Tuning a minibinder against a DUF7660 protein

The starting design was a 78-residue minibinder set against a mostly helical surface of its target, a DUF7660 domain-containing protein from the Terrabacteria group.

Target sequence: MNRIALADFIDQLRDSMRQDPEGWENADLESFLEAMSAWTRDMDGYFMNRGEPVPDVPSWQLFAQMLLAAKIYE

Starting binder: RERYTLRDEEGIVLAPLKRDENGNLRVRPLPDVAEPVYARIRELLKDPDNRVYVEINGKKYRARIIPDGDDFIVEILQ

The two are predicted to dock like this:
């Protein structure tokens, strides 16, 4: 994933708020940020459950994963 | 909002938990890891001495996992 693909993903995420509001557990800014923080602390479990190494450095892909998780992590 | 996480003996998050309408804590993994999480839980349940914890606000509490159909309930022990 490059930064332009990330921007496109963010646009899709924004559109999903309008098209599928019931798919959003964390639809306000405060709950979205709180969920992002929580998932980021817990993400070692997520990657281990996928059989993948836990990322040690930031990447465009990881940021997209944080955003997607923040939508629904509860 | 209170967050409840189910964790293994090493402290690694297995899944977030969500209270249902009856107040029971239910395992609610993110969709793309749900099957591996459920598989890990079923493996844990084969060992009657399994050790899992619920974490609330940084504190860990011993817990047990109770199958409920295709779902799991988590009960805090002491």
């Amino acid at each position: 994933m490059n930064r332009i693909a990330l921007a496109d993903f963010i646009d899709q995420l924004r559109d999903s708020m309008r098209q599928d509001p019931e798919g959003w557990e964390n639809a306000d800014l405060e709950s979205f940020l709180e969920a992002m923080s929580a998932w980021t602390r817990d993400m070692d479990g997520y990657f281990m459950n996928r059989g993948e190494p836990v990322p040690d450095v930031p990447s465009w892909q990881l940021f997209a994963q944080m955003l997607l998780a923040a939508k629904i992590y509860e | 909002r209170e967050r409840y996480t189910l964790r293994d003996e090493e402290g690694i998050v297995l899944a977030p938990l969500k209270r249902d309408e009856n107040g029971n804590l239910r395992v609610r993994p993110l969709p793309d890891v749900a099957e591996p999480v459920y598989a890990r839980i079923r493996e844990l349940l084969k060992d009657p001495d399994n050790r899992v914890y619920v974490e609330i606000n940084g504190k860990k509490y011993r817990a047990r996992i109770i199958p409920d159909g295709d779902d799991f309930i988590v009960e805090i022990l002491q």

The binder's R1, R3, R7 and K18 formed salt bridges with the target's acidic E34, D42 and E74. A binder loop, L30 through V33, lay across target Y46, R50, I72 and Y73, while the second strand and first helix met target N49.

All structures and binding outcomes here came from a prediction model, not from laboratory experiments. Each step applied one or two swaps to the best design so far and was compared with it.

The first step, D32L/R40E, gave a large predicted loss. The binder's loop residue D32 had hydrogen-bonded to target Y46 and paired with R50, while its helix residue R40 hydrogen-bonded to target N49. Leucine can make neither of the aspartate's bonds, and glutamate reverses the arginine's charge. The variant could not be placed reliably, and either swap might have been responsible.

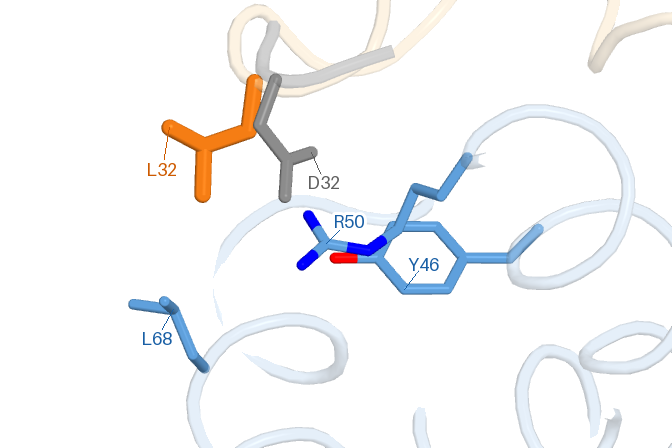
D32L near target Y46, R50 and L68, with the variant laid onto the earlier pose, the old side chain gray, the new one orange and target residues blue. Here and below, any dashes link polar atoms that lie close in one sampled model; the text counts only contacts that most of the models share.

Next came V13L, and the modelled interface improved. This binder loop position rested against target D42 both before and after. Leucine reaches farther than valine and may have fitted more snugly, though the contacts showed no new partner. L13 was carried forward.

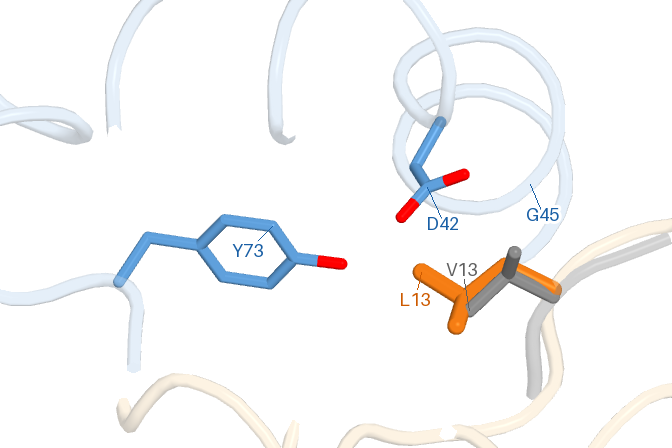
V13L beside target D42, G45 and Y73.

L30Y/V33I came out behind in the prediction. In the binder loop, Y30 reached target W39 and kept Y46 and Y73, but gave up the leucine's contact with I72. I33 held target Y46 and R50 but lost N49. Elsewhere, binder L13 gained a backbone hydrogen bond to target N49, and binder R3 slipped off target E74. The bulkier pair may have shifted the loop, and both swaps were dropped.

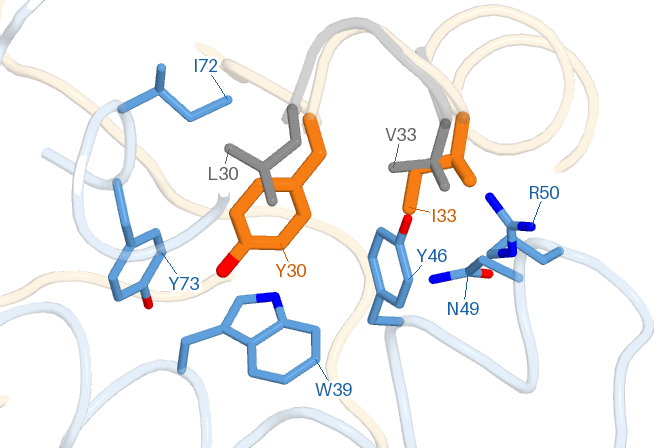
L30Y/V33I among target W39, Y46, N49, R50, I72 and Y73.

R3Y/P36H made a far poorer predicted binder. R3, in the binder's opening loop, had paired with target E34, lain against A38 and hydrogen-bonded to the backbone of Y73 and E74. P36, in the binder helix, only grazed target N49. No dependable pose emerged. Losing the well-connected arginine seemed the likelier cause, although replacing proline could also have disturbed the helix.

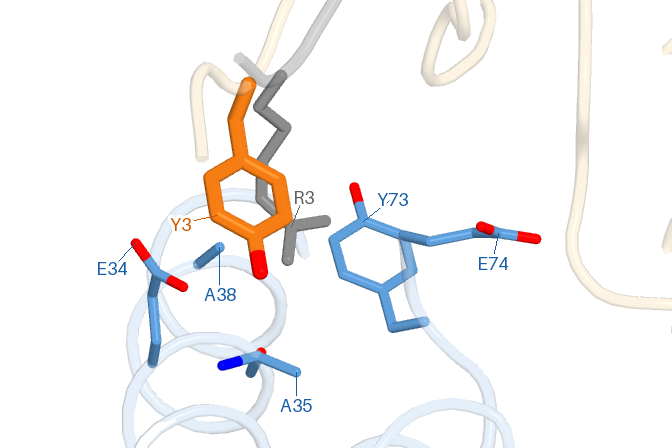
R3Y near target E34, A35, A38, Y73 and E74.

With I12K/L13R, the modelled interface deteriorated sharply. These binder loop residues had packed against target M48 and D42, respectively. An arginine beside an aspartate might sound attractive, but the model found no convincing arrangement. Perhaps this patch needed compact, nonpolar side chains more than long, charged ones.

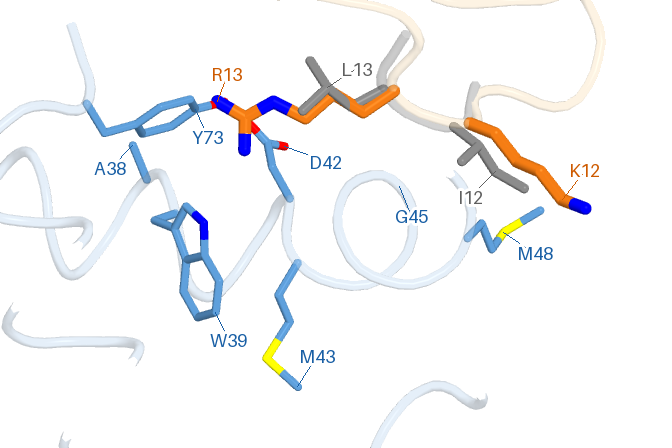
I12K/L13R laid onto the earlier pose, near target residues including D42, G45 and M48.

L13N/V33I also produced a large predicted loss. Asparagine put a polar amide where binder L13 had met target D42, and isoleucine enlarged the loop residue lying against target Y46, N49 and R50. With no trustworthy pose, the new contacts were unknown. V33I had again featured in a setback, but again with a companion.

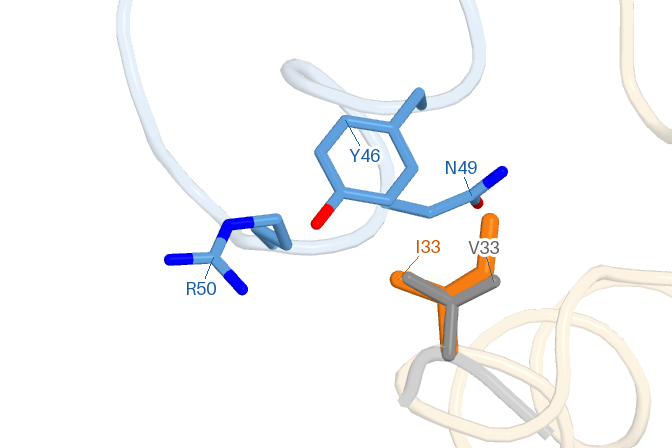
V33I beside target Y46, N49 and R50.

T5S/L13K was a poorer predicted binder. T5, on the binder's first strand, had only brushed target D42 and Y73, and serine removed its methyl group. Lysine offered target D42 an opposite charge, yet the placement was uncertain. The result fitted a preference for leucine at binder position 13 without isolating it.

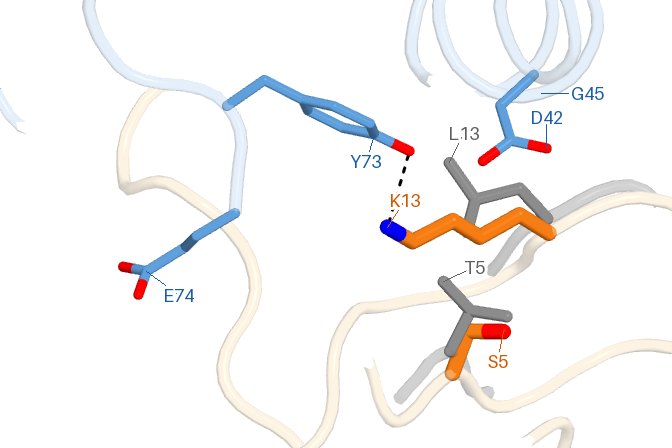
T5S/L13K near target D42, G45, Y73 and E74.

R7T/D32E fell far behind in the prediction. Threonine on the binder's first strand could not reproduce R7's salt bridge to target D42. Glutamate kept the charge of binder D32 but lengthened it, possibly spoiling the fit with target Y46 and R50. The model settled on no pose that could separate these explanations.

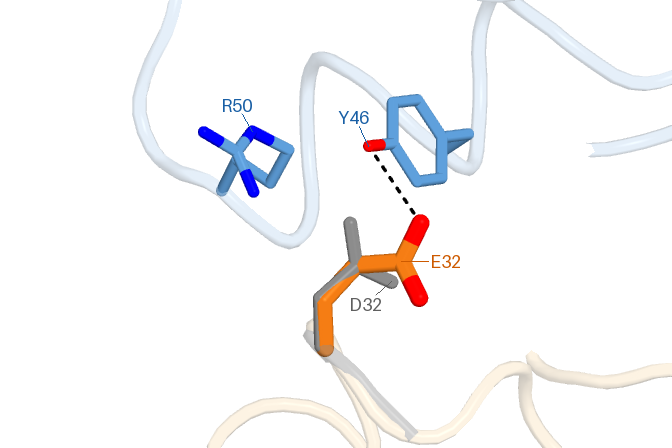
D32E beside target Y46 and R50.

R28N/L30F brought a large predicted gain. In the binder loop, F30 kept the leucine's contacts with target Y46, I72 and Y73 and added W39. N28 lightly touched target E74, where the arginine had had no consistent partner. A nonpolar ring filling this aromatic patch was a plausible explanation, especially as the earlier tyrosine variant had lost I72, but neither swap was tested alone. Both joined the best design so far.

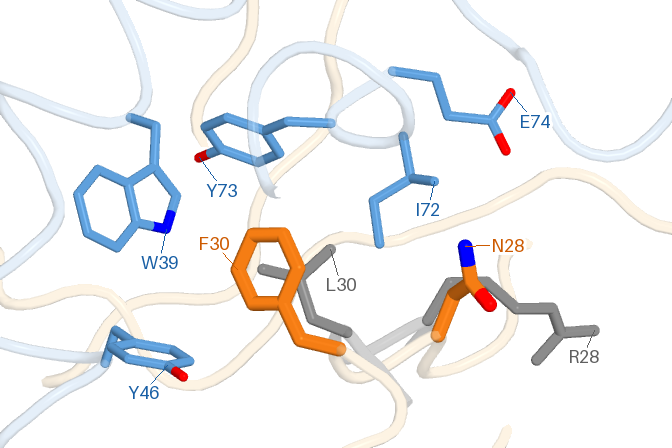
R28N/L30F among target W39, Y46, I72, Y73 and E74.

After P36L/V37A, the modelled interface was much worse. In the binder helix, L36 leaned more firmly on target N49, while the smaller A37 nearly let go of it. Binder L14 lost its backbone hydrogen bond to that asparagine, and binder F30 lost target I72. New contacts elsewhere, including a salt bridge from binder R7 to target D44, apparently did not compensate.

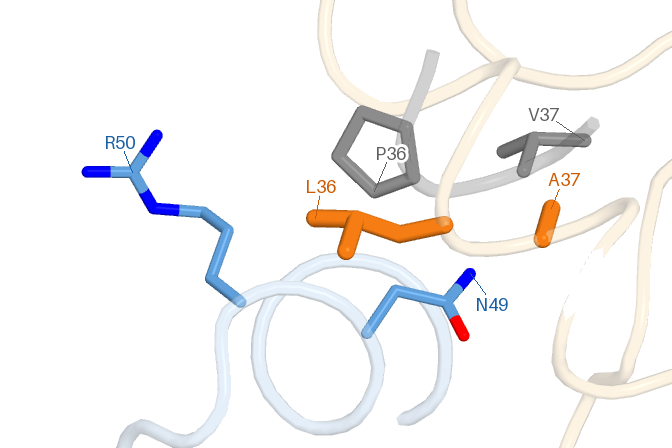
P36L/V37A near target N49 and R50.

P31L on its own caused a large predicted loss. The binder's loop proline had rested on target I72, whereas leucine found no lasting contact. Proline also restricts the backbone, so its shape probably mattered here in a way that a larger hydrophobic side chain could not replace.

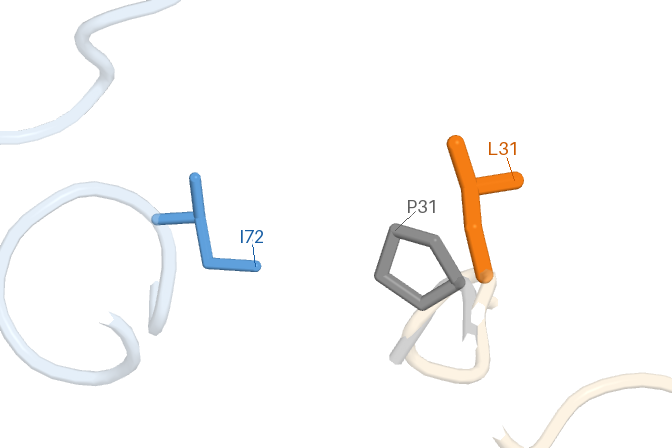
P31L beside target I72.

E2D/F30Q came out behind in the prediction. Binder position 2, in the opening loop, made no steady contact with either side chain. Q30 hydrogen-bonded to target W39 and still met Y46, I72 and Y73, but neighboring binder P31 lost target I72. Although binder R1 gained a salt bridge to target E34, the result suggested that polar bonds were a poor trade for the ring's packing.

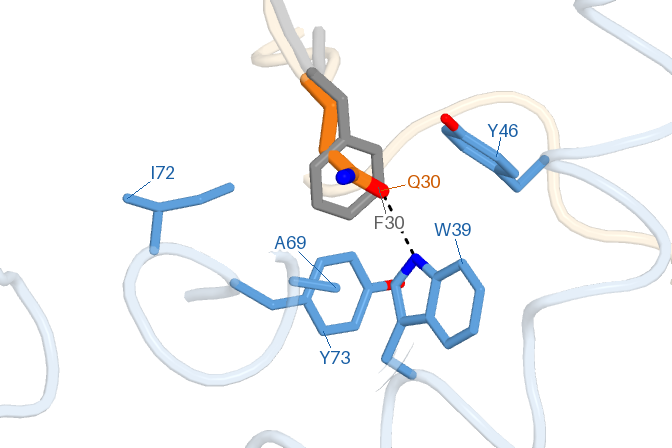
F30Q among target W39, Y46, A69, I72 and Y73.

The single swap V33F yielded a much poorer predicted binder. The ring kept target Y46 and R50 but lost N49, as isoleucine had. Along the same binder loop, P31 came off target I72, and D32 lost both its hydrogen bond and its packing with target Y46. The extra bulk seemed to dislodge its neighbors.

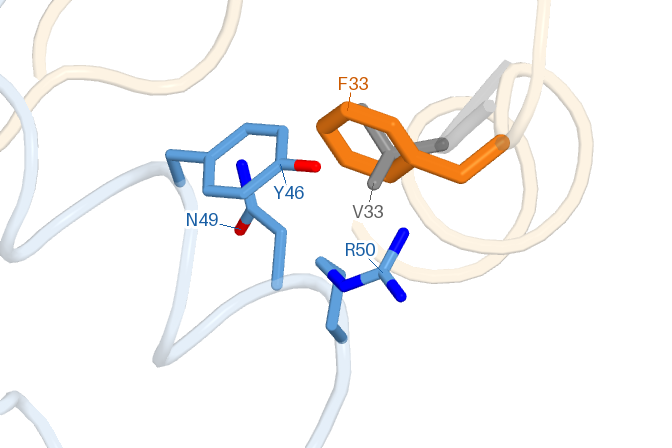
V33F beside target Y46, N49 and R50.

R3Q/R7K led to a steep predicted loss. Glutamine removed the charge that binder R3 had presented to target E34. Lysine kept the charge facing target D42, but lacked arginine's broad hydrogen-bonding head. The complex could not be modelled with confidence, leaving each swap's share unclear.

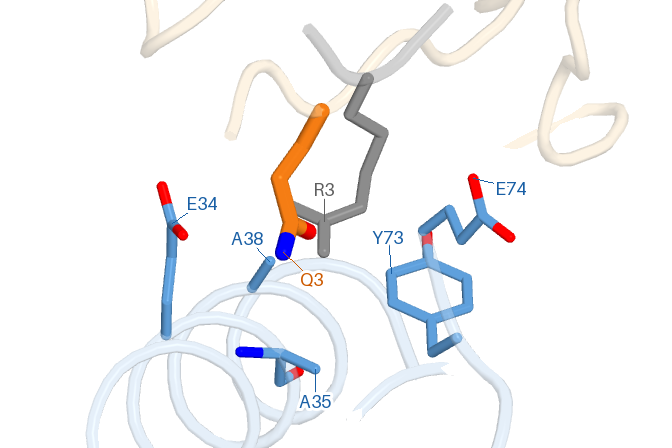
R3Q near target E34, A35, A38, Y73 and E74.

With F30N/D32M, the design came out far behind in the prediction. The binder loop rearranged: N30 hydrogen-bonded to the backbone of target I72 and packed only against Y73, while M32 abandoned target Y46 and R50 for W39, L68, A69 and I72. Despite some fresh bonds, binder R3 and L14 lost their hydrogen bonds to target Y73 and N49. The model evidently preferred the earlier seating.

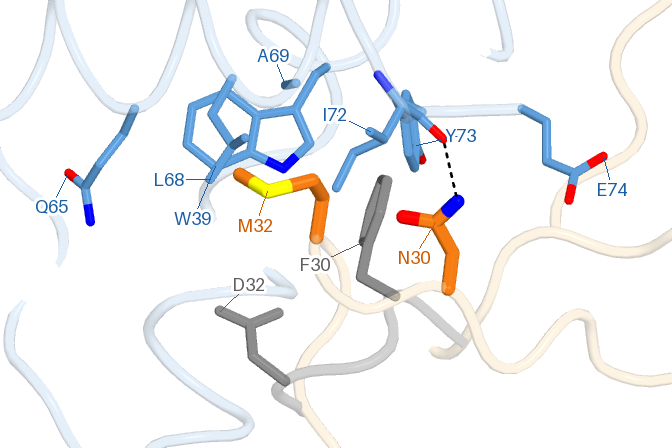
F30N/D32M near target W39, L68, A69, I72 and Y73, with the old binder laid onto the new pose.

L14I/K18R, both on the binder's second strand, gave a predicted gain. I14 preserved the backbone hydrogen bond to target N49. R18 kept the lysine's salt bridges to target E25 and E74, though not its packing on E74. Isoleucine suits strands, and arginine may span paired acids well, but the contacts did not explain the gain. Both swaps were kept.

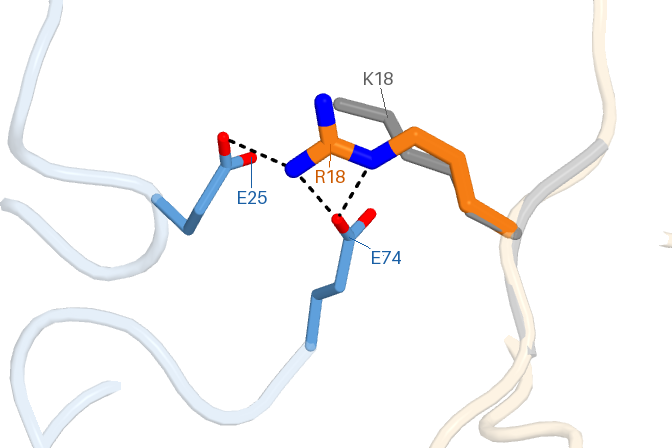
K18R with target E25 and E74.

That design was the overall best. Carrying V13L/L14I/K18R/R28N/L30F, it had a confidently modelled interface and was a far better predicted binder than the start.

Final binder: RERYTLRDEEGILIAPLRRDENGNLRVNPFPDVAEPVYARIRELLKDPDNRVYVEINGKKYRARIIPDGDDFIVEILQ

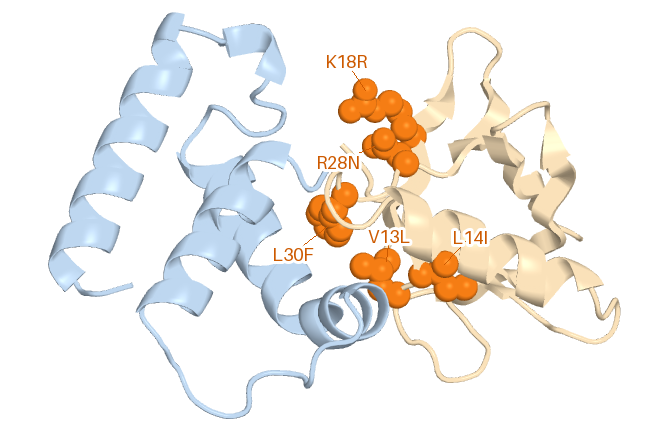
The whole final complex, with the target pale blue, the binder pale orange and side chains that differ from the start as orange spheres.

For this target, the predictions favored a closely fitted binder loop: nonpolar, aromatic F30 against target W39, Y46, I72 and Y73, rigid P31 on target I72, short, acidic D32 at target Y46 and R50, and small V33 beside it. Around that loop, they favored binder arginines at 3, 7 and 18 facing the target's acids, and hydrophobic I12 and L13 against target M48 and D42. Target N49 was held by the backbone of binder I14 and the side chain of binder V37, while binder N28 hydrogen-bonded to target E74.

The clearest predicted changes to avoid were leucine at binder position 31 and a bulky ring at 33, each tested alone. Paired swaps also argued, less directly, against polar or charged residues at binder positions 12, 13 and 30, against replacing R3, R7 or D32, and against reshaping the helix at 36 and 37.